Q: The target is an IclR family transcriptional regulator from Actinomycetes, and the binder is an 84-residue minibinder.

Target: MATMARPTVQDTRSSLRRALDLLDAFSPDATELTMRELAARSGVSRSTTHRLVTELLEWGALERGKRGVRLGIKLFELGAMAPTQGTMREAASPFLHTLNEVTHLTANLAIREGAHIVYLEKIGSRTLRVPHSRLGGRGALHATGLGKAILAFSPPAEIAEYATAPLAAITSKTITDETVLTRELAGIRRTGVALDVEESLLGLFCVAAPIRDARGTAIAAVSVTGATARSQAERFSPTVIATARAIEHRLSSLEA

Starting binder: MDRNEKILEALLKKAEELGIPDEIFVKALLKASKKDTDFLFFLLILFSNAEKPTAEAFKRAMPFTSSPAVKKALREVLKNQEKK

In silico complex, binder last:
């Protein structure tokens, strides 16, 4: 971003990119925004913001609220038609509810998208807030239990490619060394379960297991998340593993 | 050993560790569960937890079986848990 002393910074983004950036201005803590707030968060001029918001309202990506605009129902309609999300979520949902019920922990389902996981489902307690685990939220592959479970059961070339980039420290506990990560992933392949103790968020643990296709490659992962001591995390491993196996079986049955 | 037999073996071991269920319940599960893989997985999840499953968890498993014998056995488990 240019300095505040440059009031007329040229915006070289296309109109489409600027409209998409307006949509990206929303967050779990900012679900309704005014024109002024949208312009400020996106760096789009106020006049251009007004024009693009009008088009987004007409198409349905935005809808009017009490004091501004919010994301519109059209986005849910489009998302509901995404095939990966539908089949995976349907197969997993009953087992995620069971997992939540028996553990009293938040149950999560995620897939890999590039260098991140994307959360597809969260069944959980209202008393535990994990900002990045909301539906559509993202997490780093190396810094989340879900991500490590997916990586451990990914093709070796994909693991190597991921590790060529620096491993960002999300917390002081995050694995940031390629050699340490490789050893961690080998352990996960042996046990079938990944532990994340404060690696993605201090004060939280996560126990995750891969959901694999017929070749043994992870296509998703399931987990529980809680705010408890490390020794309690390992107690949930058998239950999370059983849940992953149930989801794998259900997906296999739907393909037949 | 096929998948359902492996799941049943794990279930019996876990049930013994948790001190549930009695012989009649085990026999009903064995008889009813041979062909009911989704139901067996629900039970495996229920019994894999360190603590006994709740009544709500067993009620959630009920729709995944059409066997009258298994349904009757589950209702007896639920009745006993509600008394305690």
């Amino acid at each position: 971003m240019a300095t505040m002393a440059r009031p007329t910074v040229q915006d070289t983004r296309s109109s489409l990119r600027r409209a998409l950036d307006l949509l990206d201005a929303f967050s779990p803590d900012a679900t309704e925004l005014t024109m002024r707030e949208l312009a400020a968060r996106s760096g789009v001029s106020r006049s251009t913001t007004h024009r693009l918001v009008t088009e987004l309202l007409e198409w349905g990506a935005l809808e009017r609220g009490k004091r501004g605009v919010r994301l519109g129902i059209k986005l849910f309609e489009l998302g509901a038609m995404a095939p990966t999300q539908g089949t995976m979520r349907e197969a997993a949902s009953p087992f995620l509810h069971t997992l939540n019920e028996v553990t009293h922990l938040t149950a999560n389902l995620a897939i890999r998208e590039g260098a991140h996981i994307v959360y597809l489902e969260k069944i959980g307690s209202r008393t535990l807030r994990v900002p990045h685990s909301r539906l559509g939220g993202r997490g780093a592959l190396h810094a989340t239990g879900l991500g490590k479970a997916i990586l451990a059961f990914s093709p070796p070339a994909e693991i190597a490619e991921y590790a060529t980039a620096p491993l960002a420290a999300i917390t002081s506990k995050t694995i940031t060394d390629e050699t340490v990560l490789t050893r961690e992933l080998a352990g996960i392949r042996r046990t079938g379960v990944a532990l994340d103790v404060e690696e993605s968020l201090l004060g939280l643990f996560c126990v995750a297991a891969p959901i694999r296709d017929a070749r043994g490659t992870a296509i998703a992962a399931v987990s529980v998340t809680g705010a408890t001591a490390r020794s309690q995390a390992e107690r949930f491993s058998p239950t999370v593993i059983a849940t992953a196996r149930a989801i794998e079986h259900r997906l296999s049955s739907l393909e037949a | 050993m096929d998948r359902n037999e492996k799941i049943l073996e794990a279930l019996l071991k876990k049930a013994e560790e948790l001190g549930i269920p009695d012989e009649i319940f085990v026999k009903a599960l064995l008889k009813a569960s041979k062909k009911d893989t989704d139901f067996l997985f629900f039970l495996l999840i229920l019994f894999s937890n360190a603590e006994k499953p709740t009544a709500e968890a067993f009620k959630r498993a009920m729709p995944f079986t059409s066997s009258p014998a298994v349904k009757k056995a589950l209702r007896e488990v639920l009745k006993n848990q509600e008394k305690k």

Where do they meet?

A: On target helices spanning roughly Pro94 to Thr103 and Arg235 to Ser253, mainly through the binder's third helix. Residues numbered above 84 are always the target's, the rest the binder's. All structures and binding outcomes here are computed, not measured.

Q: Loop residue Asn49 touches Val102 and hydrogen-bonds to its backbone and to Thr239. Should I prioritize N49T?

A: No particular reason; predicted binding is about unchanged. The variant has no reliable pose to explain why.

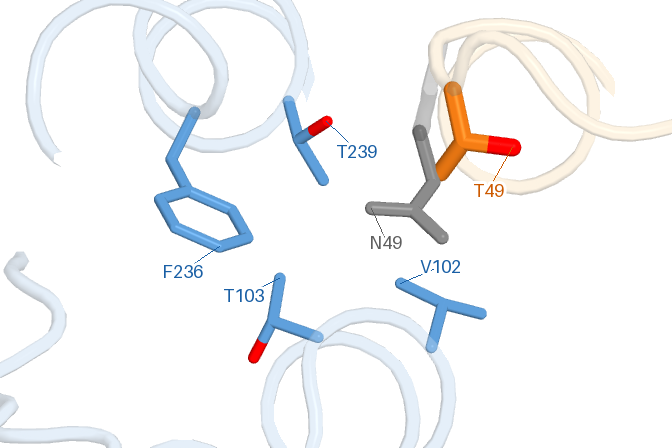
N49T near Val102 and Thr239, with the old side chain gray, the new orange and target residues blue. Throughout, dashed lines are the polar contacts of just the one model drawn; only those that persist from model to model count as bonds in the text.

Q: Is the binder improved by N49M, at the same position?

A: It appears not; the prediction hardly moves. Met49 rests on Phe236 and Thr239, perhaps offsetting its lost hydrogen bonds. The starting design stays.

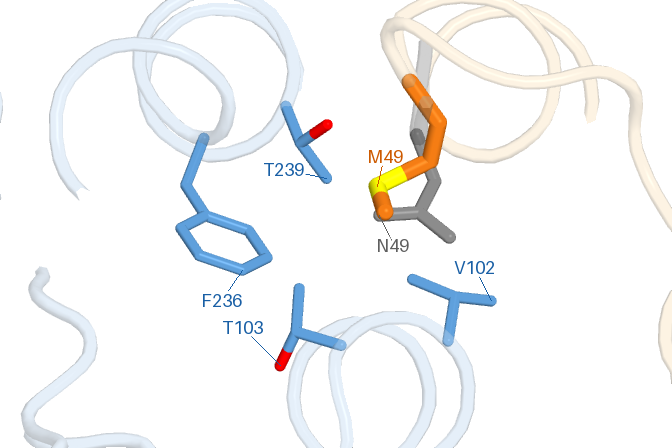
N49M with Val102, Phe236 and Thr239.

Q: Phe41 lies against Arg245, Ala246 and His249, while Arg60 in helix 4 has no steady partner. Is F41W with R60Y an upgrade or a downgrade?

A: A predicted downgrade, with no dependable pose. Tryptophan may be too bulky, though either swap could be responsible.

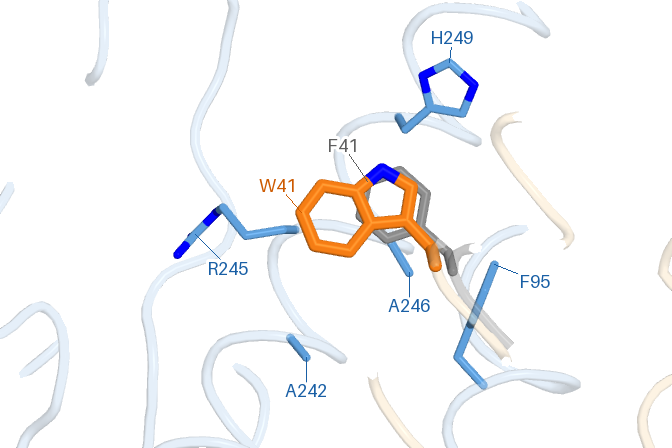
F41W beside Arg245, Ala246 and His249.

Q: Ala10 in helix 1, like Arg60, makes no lasting contact. Does A10E with R60L impair binding?

A: No, predicted binding improves greatly, making this the best design so far. Glu10 forms a salt bridge with Arg245, and Leu60 leans on Glu101. Binder Phe64 gains Phe95, while Phe42 leaves Pro94 and Phe95. Both new side chains plausibly help by widening the interface.

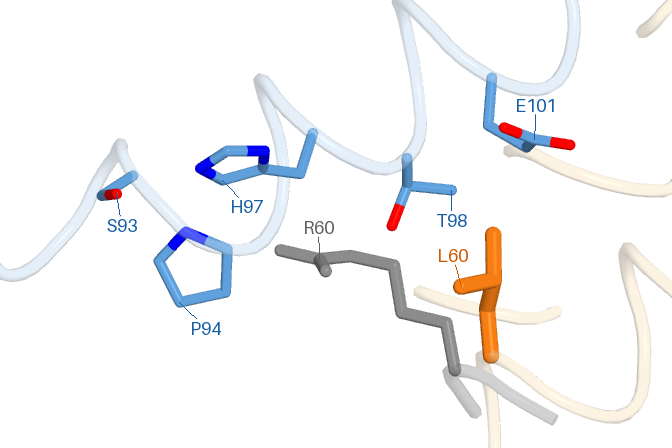
R60L near His97, Thr98 and Glu101.

Q: Asp38 hydrogen-bonds to His249 and pairs with Arg250; Phe64 covers Pro94 and Phe95. Does a variant with D38I and F64L lose affinity?

A: Yes, predicted affinity falls sharply, and the pose is uncertain. Isoleucine cannot make aspartate's polar bonds, a possible cause.

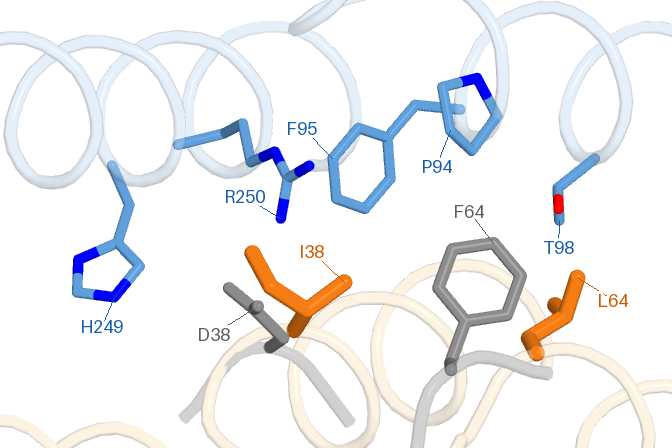
D38I and F64L with Pro94, Phe95, His249 and Arg250.

Q: Ile45 sits among Phe95, Thr98, Ala242 and Thr243. Ser48 touches Pro238, its backbone bonding to Thr239. Asn49 holds Val102 and Thr239, and Leu60 meets Glu101. What verdict for I45T, S48F, N49M and L60P together?

A: Unfavourable; computed binding drops far, with no trustworthy pose. Threonine may underfill a central pocket and proline may disrupt helix 4, but no cause is isolated.

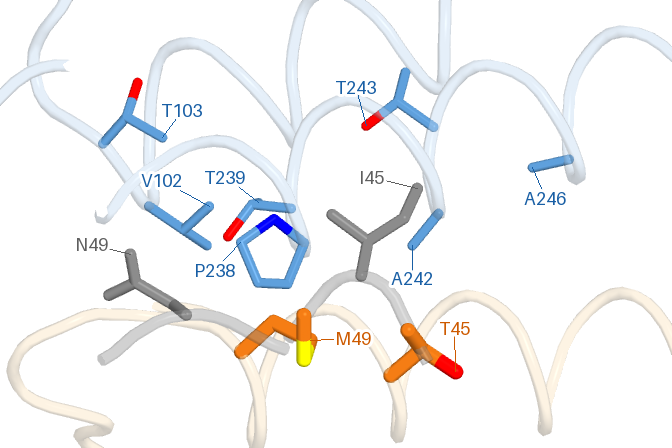
I45T and N49M laid onto the earlier design's pose, near Val102, Thr239 and Ala242.

Q: Leu44 rests on Ala242, and Ser48 on Pro238. Should I prioritize L44F with S48D?

A: No; predicted binding is much weaker and the placement unclear. A larger ring or a partly buried charge might fit this close-packed patch poorly.

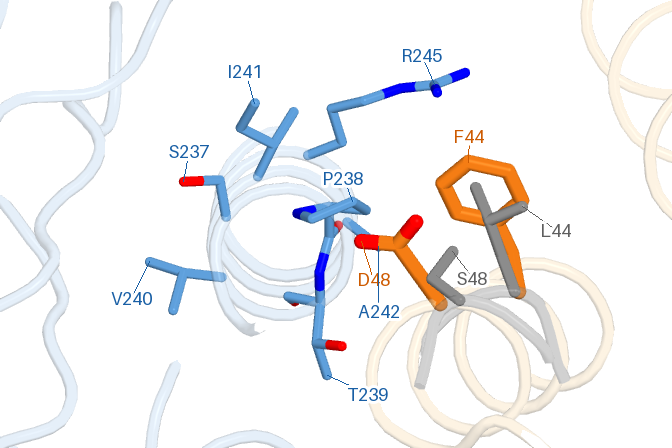
L44F and S48D laid onto the earlier design's pose, near Pro238, Thr239 and Ala242.

Q: Phe41 lies along Arg245, Ala246 and His249, Leu44 on Ala242, Leu60 on Glu101, and Phe64 on Pro94 and Phe95. Is the binder improved by F41Y, L44I, L60F and F64I?

A: It appears not; modelled binding worsens greatly. With no settled pose, the contacts cannot single out a swap.

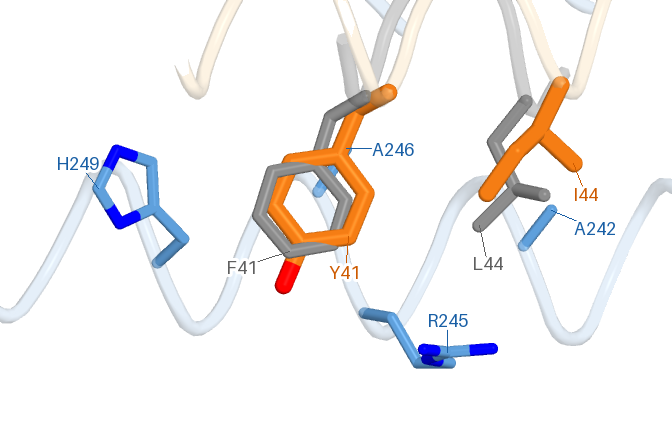
F41Y and L44I with Ala242, Arg245, Ala246 and His249.

Q: Phe42 touches Thr98, and Phe64 touches Pro94 and Phe95. Is F42R with F64L an upgrade or a downgrade?

A: Neither; a sideways move in the predictions. Arg42 reaches Phe95 and Thr98, and Asn49 gains bonds to Arg235, while Leu64 and Leu60 lose their contacts. Since F64L is tolerated here, suspicion for the earlier loss shifts toward D38I.

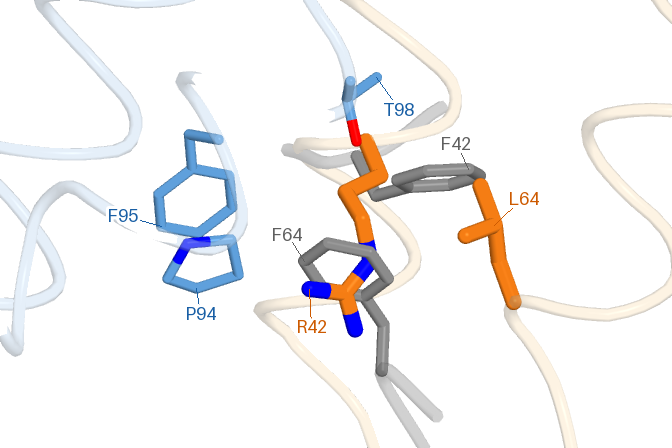
F42R and F64L with Pro94, Phe95 and Thr98.

Q: Asn49 still bonds to Val102 and Thr239. Does N49I impair binding?

A: Yes, severely in the prediction, leaving no clear pose. Losing the side-chain hydrogen bond may matter, but threonine and methionine were tolerated in the starting design, so the cost may depend on shape or context.

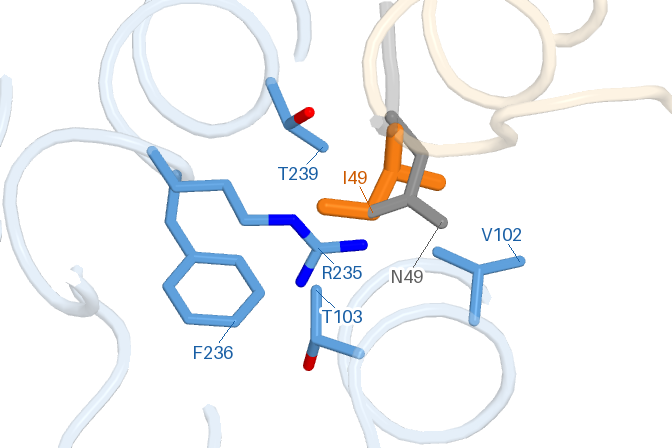
N49I near Val102, Arg235 and Thr239.

Q: Ile7 in helix 1 grazes Arg245, and Leu44 contacts Ala242. Does I7G with L44R lose affinity?

A: Yes, much predicted affinity is lost, and no firm pose emerges. Glycine may loosen the helix, or Arg44 may be repelled by Arg245.

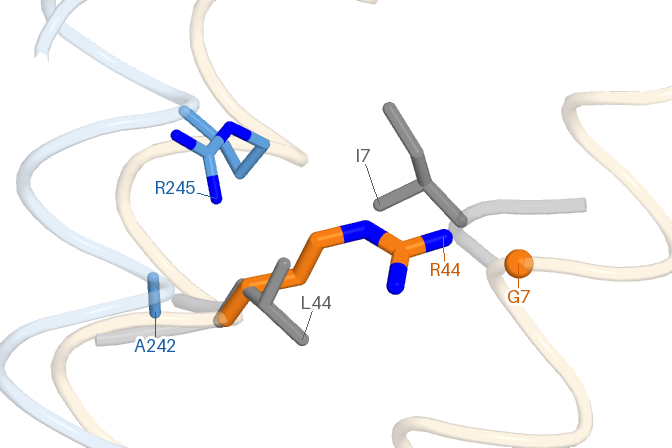
I7G and L44R with Ala242 and Arg245.

Q: What verdict for F41Y alone, on the ring facing Arg245, Ala246 and His249?

A: Favourable; predicted binding goes up, and this becomes the best design so far. Tyr41 keeps the same partners, so contacts don't explain the gain, though a hydroxyl may suit these polar neighbours. The earlier loss involving F41Y probably came from its companion swaps.

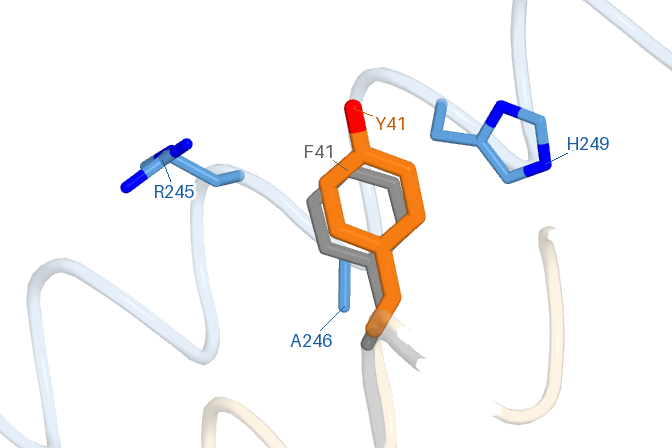
F41Y against Arg245, Ala246 and His249.

Q: Arg3 in helix 1 now only brushes His249, and Asn49 bonds to Val102 and Thr239. Should I prioritize R3K with N49F?

A: No; expected binding falls steeply, with the pose unresolved. R3K is conservative, so the ring at 49 is the likelier cause.

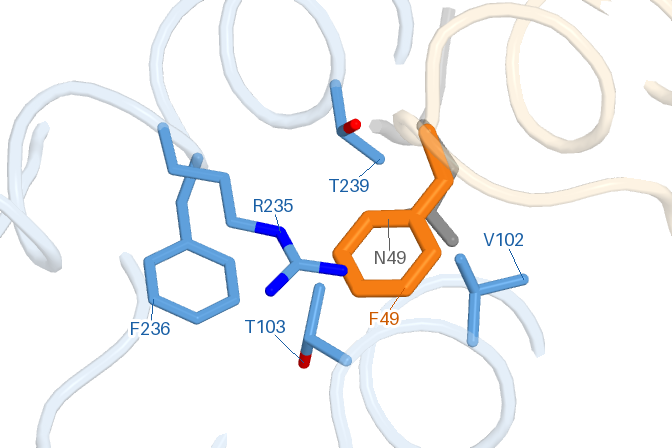
N49F near Val102, Arg235 and Thr239.

Q: Glu10 pairs with Arg245, and Ile45 nestles among Phe95, Thr98, Ala242 and Thr243. Is the binder improved by E10D with I45Y?

A: It appears not; the prediction is far worse and offers no reliable pose. Aspartate may fall short of Arg245, or tyrosine may overfill the pocket.

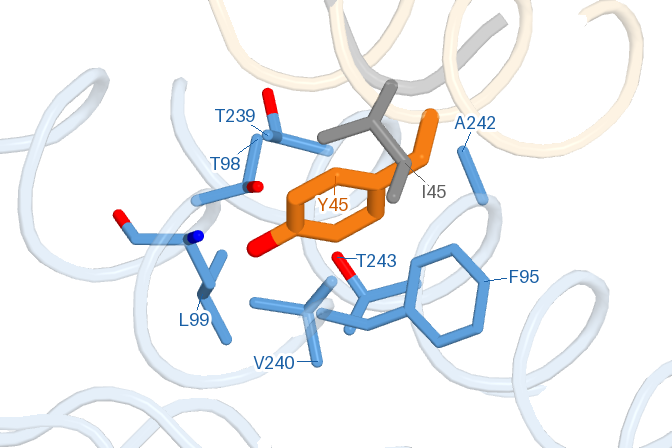
I45Y laid onto the earlier design's pose, among Phe95, Thr98, Ala242 and Thr243.

Q: Asn49 bonds to Val102 and Thr239, and neighbouring Ala50 skims Arg235. Is N49S with A50G an upgrade or a downgrade?

A: A large predicted downgrade. Ser49 touches Val102 and keeps the backbone bond to Thr239, but the hydrogen bond to Val102 is gone. Gly50 has no steady contact and may make the loop too flexible.

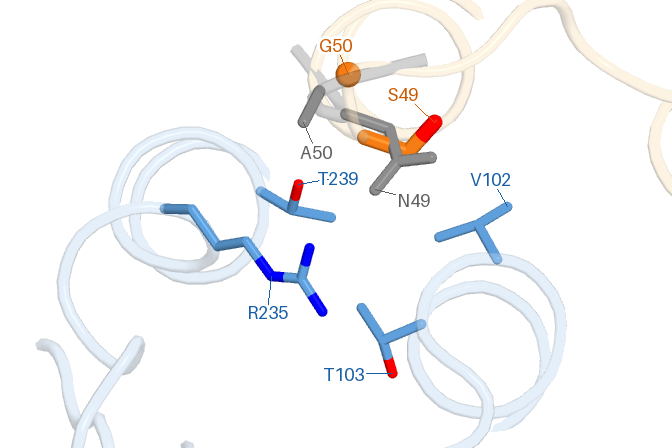
N49S and A50G with Val102, Arg235 and Thr239.

Q: With Glu10 paired to Arg245 and Ala50 just reaching Arg235, does E10Q with A50Y impair binding?

A: Yes, heavily by the prediction, and the pose is doubtful. Neutral glutamine cannot form the salt bridge, and tyrosine may crowd the loop.

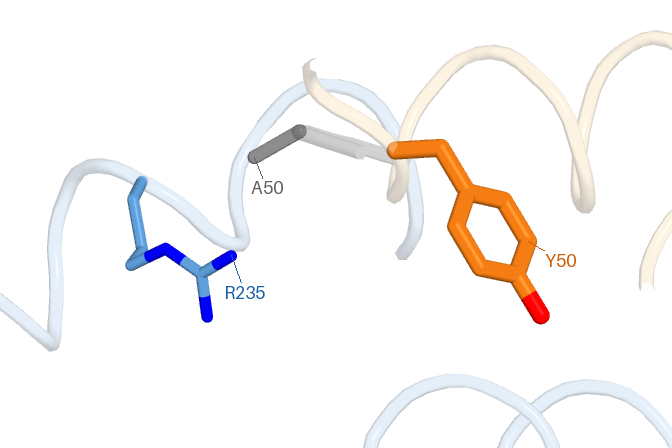
A50Y beside Arg235.

Q: Phe42 now touches Thr98, and Phe64 touches Pro94. Does F42L with F64M lose affinity?

A: No, it gains predicted affinity and becomes the best design so far. Both new side chains keep those partners and add Phe95. Slimmer, flexible hydrophobes may settle around that ring more easily.

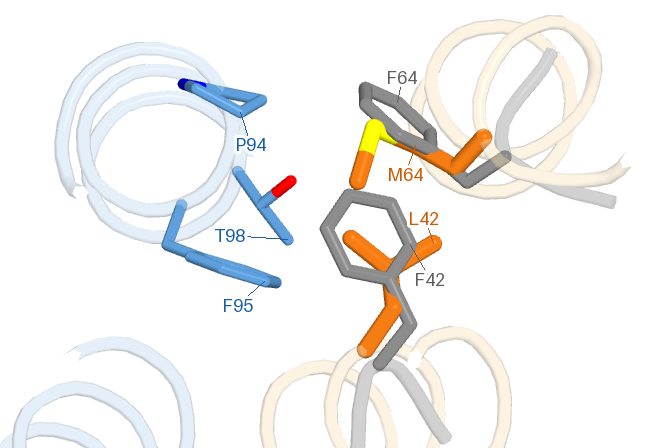
F42L and F64M around Pro94, Phe95 and Thr98.

Q: Arg3 brushes His249, loop residue Lys52 has no steady partner, Glu56 in helix 4 grazes Glu101, and Leu60 rests on it. What verdict for R3E, K52P, E56K and L60M?

A: Favourable; modelled binding rises, and these swaps are kept. Lys56 forms a salt bridge with Glu101, and Met60 spans His97 and Glu101. Glu3 stays marginal, and Pro52 makes no steady contact. Turning like charges into an opposite pair probably helps, though no swap is isolated.

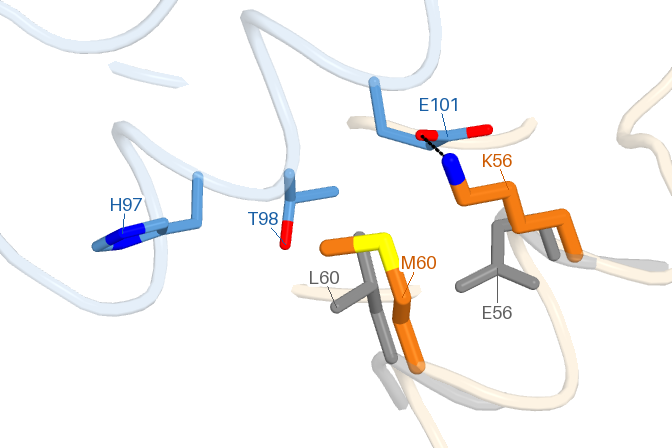
E56K and L60M with His97, Thr98 and Glu101.

Q: Which design is best overall?

A: That one, carrying R3E, A10E, F41Y, F42L, K52P, E56K, R60M and F64M. It is predicted to bind far better than the start, with a confidently modelled interface.

Final binder: MDENEKILEELLKKAEELGIPDEIFVKALLKASKKDTDFLYLLLILFSNAEPPTAKAFKMAMPMTSSPAVKKALREVLKNQEKK

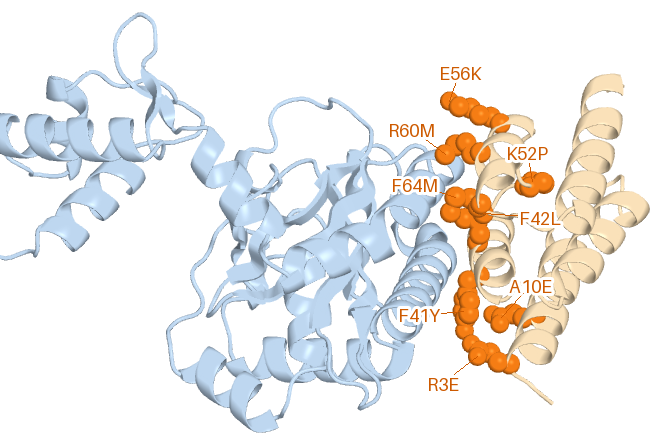
The final complex, with the target pale blue, the binder pale orange and side chains that differ from the start as orange spheres.

Q: What does this target want from a binder?

A: The predictions favor a hydrophobic centre on helix 3: Ile45 among Phe95, Thr98, Ala242 and Thr243, Leu44 on Ala242, and Leu42 and Leu46 on Thr98. Tyr41 lies along Arg245 and His249, while flexible Met60 and Met64 cover His97 and Pro94. Around these they favor complementary charges: Glu10 for Arg245, Asp38 for Arg250 and Lys56 for Glu101. Small Ser48 and polar Asn49 hold the edge at Thr239 and Val102.

They disfavor isoleucine at 49. More tentatively, since these swaps came in combinations, they argue against removing the acids at 10 and 38, putting bulky rings at 44, 45 or 48 to 50, placing charges at 44 or 48, and adding glycine or proline within helices.